# A nanobody against a DUF86 domain-containing protein

The nanobody covers a mostly helical patch, with a short adjoining loop, on a DUF86 domain-containing protein from Armatimonadota. Charged and nonpolar side chains mingle across this surface. All structures and outcomes here come from computation, not experiment.

Target: MRPETAAALFDMSRAAERIAEVMYGVTLEGFRSQWIIQSAVERQFEILGEALVRVREFERPIYERIPDAAKIIGLRNIIIHGYDSVDPAILWAIVEDRLGELRALLEALLEEARKQGL

Starting nanobody: QVQLVESGGGLVQAGGSLRLSCAASGRTFSTIVMGWFRQAPGKERESVAAILWSGGRTHYADSVKGRFTISRDNSKNTVYLQMNSLKPEDTAVYYCAAATSVRGREEEDYAYWGQGTQVTVSS

Modelled complex:
């Protein structure tokens, strides 16, 4: 694994943890009503999408192991080009349905990096 | 496919302390919130404490605030409940639970449960 890939995976892991931290105990209704939380989550998805683009560029085989990677990159592109925020229900669904699996894979990939001295 | 095993329960005098452990195995990284629940004889099971698996966010029931501390050890996939200043009303079966949701507030948010460990606090 390249050092640049390991750094991108670390950035993704940190962003995923921050999403979990800000959304802890938040309902969909609460999320819809709290623009500050929405903005924080959007920023973390931008970071995730940027890091995924780097992983794809540096090590496509590792990129291909990451579920929903193309969806997250697409979401990042919508966020950076939009004046209004992304529909909160879309962000909520990704967090509720996919964050746990993403976290699990990132921890496994970062363990591989640690075993290589990265 | 998360398996949870509690340990550390037992008999203790009022004012004493116990530390409960919950060892998690299987796909533990897919869980987001870990929690402790308790059920006294003839009562509904109630939330005691919860911790965000990936971070330091915690929640406590009002009845245990200042006396109980939830913590985690990522290297061992283990969650702890340090119980200090124990009272007879803390007597219950204590259950470890895990949620795949960031909510982690209600019993229904928790998908995985341990078998429970008995804590008995005598006068």

Numbering is sequential along each chain, not by an antibody scheme. Mutations are always in the binder, and the starting design is the first running best.

## Ser54Asp and Arg105Gly

What follows from adding an acid to CDR2 and removing an arginine from CDR3?

Result: Predicted affinity falls sharply. Ser54 has no steady contact to lose, but Arg105 rests against target Gly25. Glycine removes that side chain and may loosen the loop. The variant has no reliable pose, so the cause is uncertain.

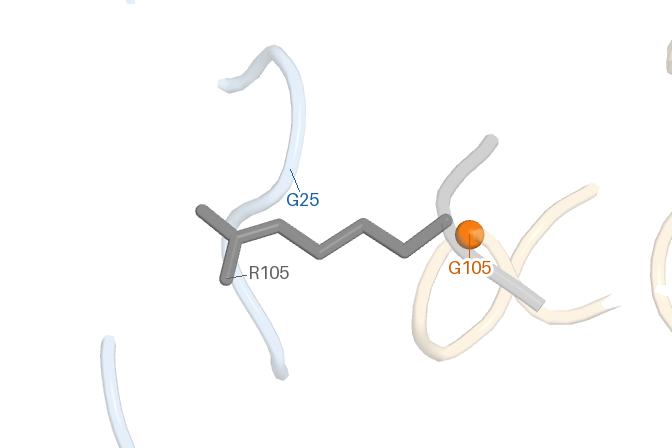
Arg105Gly by target Gly25, overlaid on the earlier pose, with the old side chain gray, the new orange and target residues blue. Only one of the repeated predictions is pictured each time, with dashes for its possible hydrogen bonds; the text goes by what most predictions agree on, which may be fewer bonds.

## Ser54Trp, Gly55Arg and Arg57Glu

How does CDR2 take added bulk and a charge reversal?

Result: This is a much poorer predicted binder, with no dependable pose. Ser54 and Gly55 lack steady contacts, whereas Arg57 hydrogen-bonds to the backbone of target Glu21 and lies against Glu21 and Tyr24. Glutamate there may be repelled by Glu21.

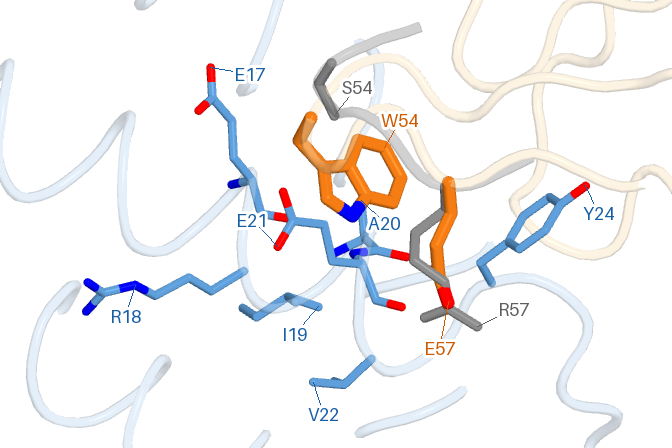
Ser54Trp and Arg57Glu overlaid on the earlier pose, near target Glu17, Glu21 and Tyr24.

## Trp53Gln and Arg103Asn

Can neutral amides replace a ring and a charge?

Result: The pair is predicted to weaken binding, and placement becomes uncertain. Trp53 leans on target Arg103. The binder's own Arg103 has a backbone hydrogen bond with target Gly25 and a salt bridge with Glu96, which uncharged asparagine cannot supply.

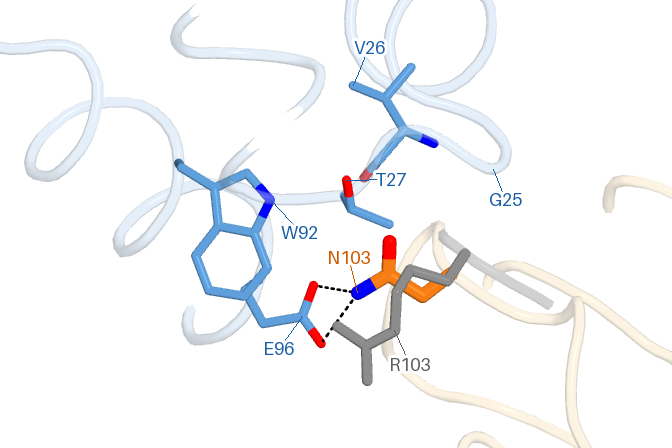
Binder Arg103Asn near target Gly25 and Glu96.

## Ser101Thr and Val102Tyr

What do larger side chains do in CDR3?

Result: Predicted affinity falls. Ser101 only grazes target Glu96, but Val102 nestles against target Ala20, Met23 and Val95 while pairing backbones with Gly25. Tyrosine may be too large for that space, though no trustworthy pose confirms it.

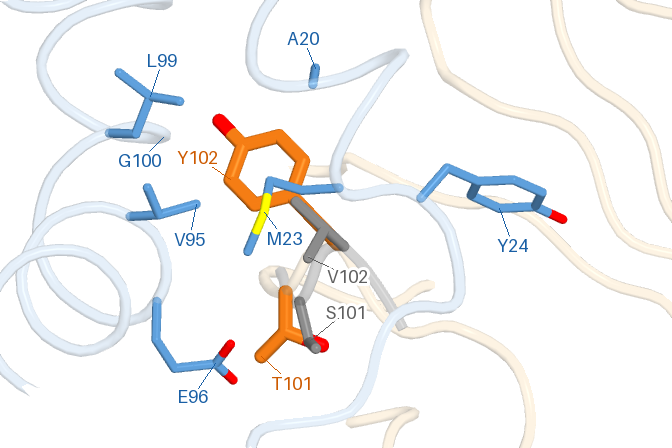
Val102Tyr and Ser101Thr near target Ala20, Met23, Val95 and Glu96.

## Phe29Val, Ser54Arg and Ser101Thr

How does a design altered in every CDR fare?

Result: It is a far poorer predicted binder and has no settled pose. Phe29 touches target Ala104 and makes a backbone hydrogen bond to target Arg103, while the two serines contribute little contact. Valine retains that backbone group, so the contacts offer no clear explanation.

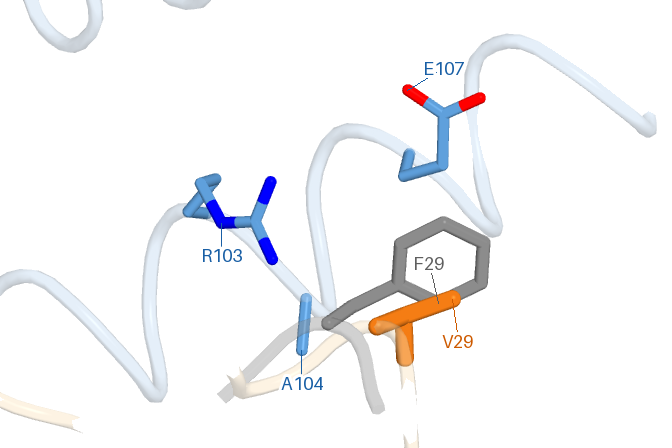
Phe29Val near target Arg103, Ala104 and Glu107.

## Trp53Phe and Arg103Gly

What happens with a smaller ring at 53 and no side chain at 103?

Result: Predicted affinity drops, and the model cannot place the binder firmly. Phenylalanine offers target Arg103 less surface than tryptophan, and glycine cannot form the salt bridge to target Glu96. Either could matter.

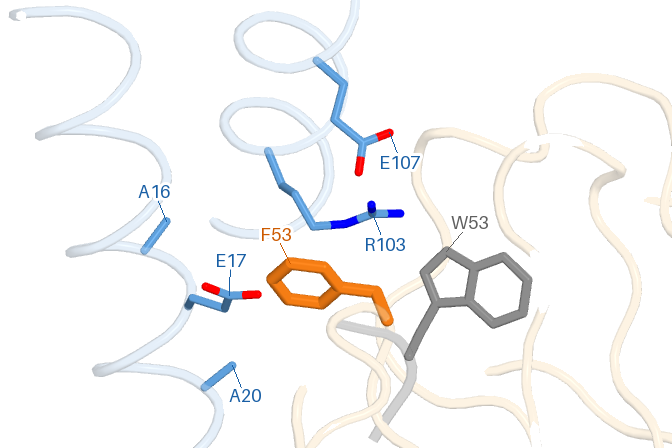
Trp53Phe near target Glu17, Ala20 and Arg103.

## Phe29Ser and Ser54Arg

What comes of shrinking position 29 while enlarging 54?

Result: These mutations are predicted to weaken binding greatly, leaving no reliable pose. Serine has little nonpolar surface to offer target Ala104. Arginine replaces a residue with no steady contact and may crowd or repel target Arg103.

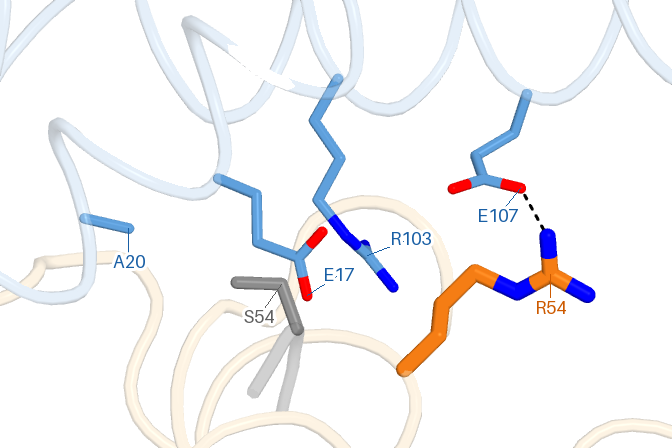
Ser54Arg near target Glu17 and Arg103.

## Ile32Met and Ser54His

How do a flexible side chain in CDR1 and a ring in CDR2 fare?

Result: The design is a poorer predicted binder, with an unresolved pose. Branched Ile32 sits against target Gly100, and methionine may fit less snugly. Histidine also adds bulk where Ser54 has no steady partner.

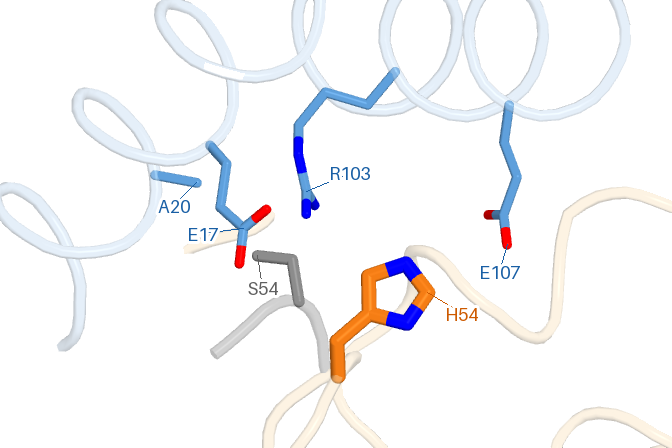
Ser54His near target Glu17, Ala20 and Arg103.

## Phe29Asn, Trp53Arg and Arg57Glu

What if two aromatics turn polar and an arginine turns acidic?

Result: Predicted affinity falls steeply, with no credible pose. Phe29 contacts target Ala104, Trp53 target Arg103, and Arg57 target Glu21 and Tyr24. The new charges at 53 and 57 could each face a like charge, a plausible source of repulsion.

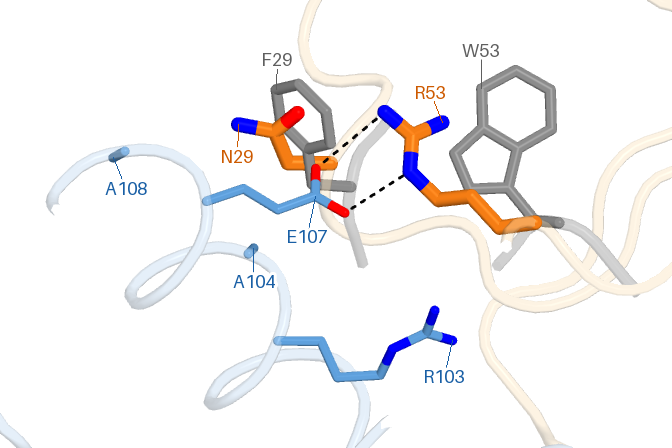
Phe29Asn and Trp53Arg near target Arg103, Ala104 and Glu107.

## Ser30Ile, Ser54Lys and His59Leu

What is the effect of changing lightly engaged positions?

Result: Together they are predicted to weaken binding severely. Ser30 only brushes target Gly100, Arg103 and Ala104, His59 skims target Tyr24, and Ser54 has no steady partner. With no firm new pose, these faint contacts leave the result unexplained.

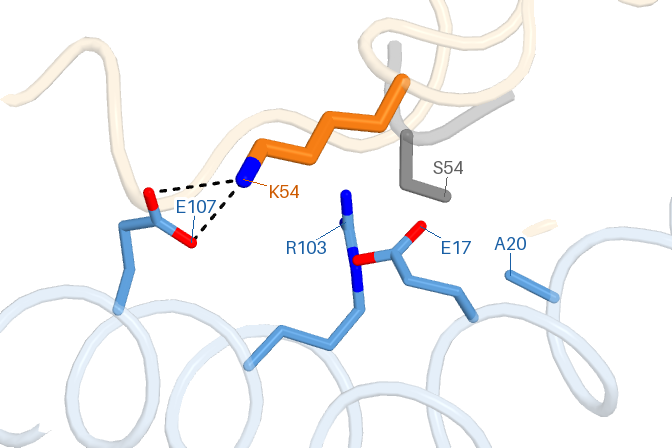
Ser54Lys near target Glu17 and Arg103.

## Trp53Arg, Ser54Asn and Arg103Asn

What happens when CDR2 gains an arginine and CDR3 loses one?

Result: This is a much poorer predicted binder, and its placement is doubtful. It gives up the ring against target Arg103 and the charge that pairs with target Glu96. Those losses could mask any effect of asparagine at 54, where serine has no steady contact.

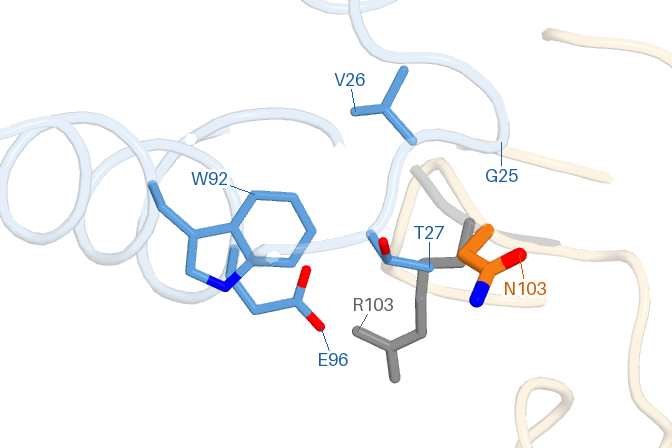
Binder Arg103Asn overlaid on the earlier pose, near target Gly25 and Glu96.

## Ser30Gln, Arg103Ser and Gly104Phe

How does moving bulk from 103 to 104 work alongside glutamine at 30?

Result: Predicted affinity falls a long way, and no convincing pose emerges. Ser30 touches the target only lightly, and Gly104 just reaches target Tyr24. Serine cannot keep the salt bridge to target Glu96, and phenylalanine may distort the loop.

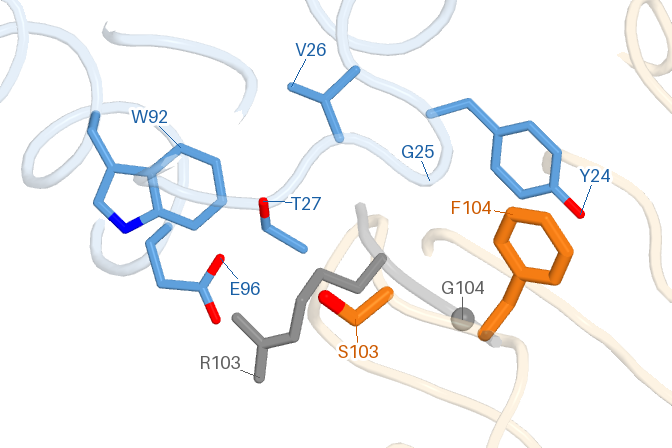
Arg103Ser and Gly104Phe overlaid on the earlier pose, near target Tyr24, Gly25 and Glu96.

## Ser30Leu, Thr100Lys and Val102Thr

What do leucine in CDR1 and lysine and threonine in CDR3 bring?

Result: Predicted affinity rises, and this design becomes the running best. Thr102 keeps valine's contacts with target Ala20 and Met23 and the backbone bond with Gly25. It loses Val95 but adds a hydrogen bond to the Met23 backbone. A valine-like shape bearing a hydroxyl plausibly suits this spot, though its effect is not isolated.

Lys100, like the threonine before it, only grazes target Glu96, and Leu30 trades serine's light touches for no steady contact. Elsewhere, Phe29 gains target Glu101 and binder Arg103 gains target Thr27, while the backbones of Phe29 and Thr31 lose their bonds to target Arg103.

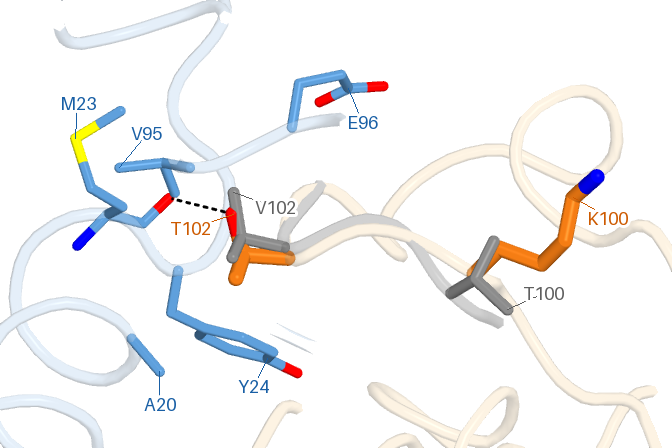
Val102Thr and Thr100Lys near target Ala20, Met23, Val95 and Glu96.

## Phe29Pro and Ser54Asn

With those three mutations in place, what do proline and asparagine do?

Result: The design is a better predicted binder and takes over as the running best. Phe29 lies against target Glu101 and Ala104. Pro29 keeps Ala104, rests on target Arg103 and restores the backbone hydrogen bond to it. Thr31 regains its bond too, and Leu30 now meets target Gly100 and Glu101, so proline may favor a better-fitting loop shape.

In the preceding design, Ser54 touches target Glu17 and hydrogen-bonds to Glu21. Asn54 keeps only the hydrogen bond. Neither mutation can take sole credit.

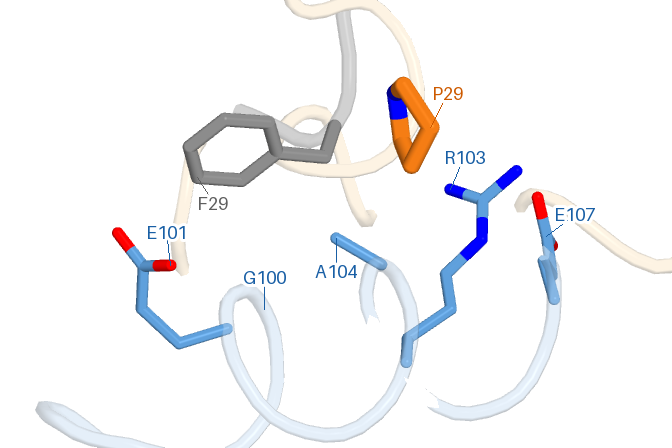
Phe29Pro near target Glu101, Arg103 and Ala104.

## Pro29Ile, Thr102Ser and Arg103Ile

How does the running best respond to two isoleucines and a serine?

Result: The changes are predicted to weaken binding greatly, with no reliable pose. Isoleucine lacks the rigidity of Pro29, which sits against target Arg103 and Ala104. Serine lacks a methyl group that may help Thr102 meet target Ala20 and Met23. Ile103 cannot form a salt bridge with target Glu96.

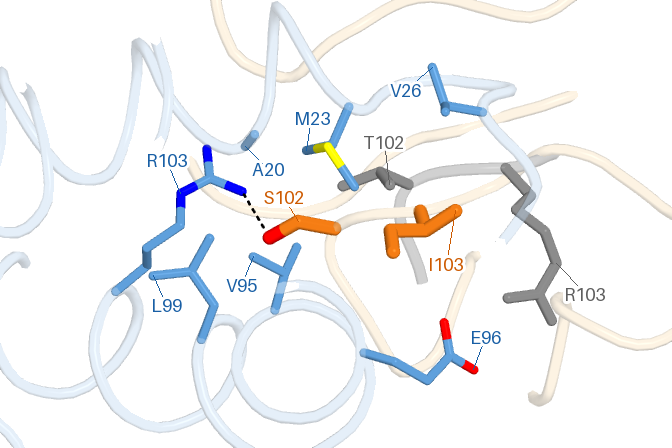
Thr102Ser and Arg103Ile near target Ala20, Met23 and Glu96.

## The overall best design

The best design carries Phe29Pro, Ser30Leu, Ser54Asn, Thr100Lys and Val102Thr. It is a far better predicted binder than the start, with a confidently modelled interface.

Final nanobody: QVQLVESGGGLVQAGGSLRLSCAASGRTPLTIVMGWFRQAPGKERESVAAILWNGGRTHYADSVKGRFTISRDNSKNTVYLQMNSLKPEDTAVYYCAAAKSTRGREEEDYAYWGQGTQVTVSS

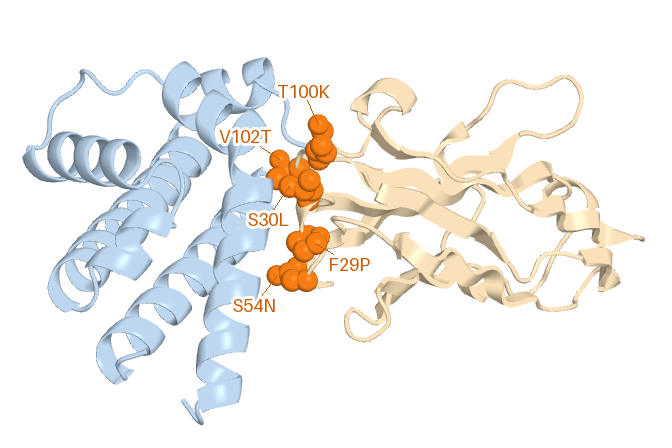
The final complex, with the target pale blue, the binder pale orange and side chains that differ from the start as orange spheres.

## What this target wants from a binder

In CDR3, the predictions favor compact, branched threonine at 102, against target Ala20 and Met23, and arginine at 103 for target Glu96. Both pair backbones with target Gly25, which Arg105 also touches.

In CDR2, they favor tryptophan at 53 against target Glu17, Ala20 and Arg103, a small neutral hydrogen-bonding residue at 54 for Glu21, and arginine at 57 along Glu21 and Tyr24. Binder Val33, Leu52 and His59 also surround that tyrosine.

In CDR1, they favor proline at 29 and nonpolar Leu30 and Ile32 along the target helix spanning Leu99 to Ala104. Backbone groups at 29 and 31 engage target Arg103, and binder Arg27 pairs with target Glu101. Framework Arg72 remains near target Arg103, a possible repulsion left untested.

The predictions argue against replacing binder Trp53 or Arg103, an acid at 57, tyrosine at 102, and bulky or charged residues at 54. Each of these appears only alongside other mutations, so the individual effects remain inferences.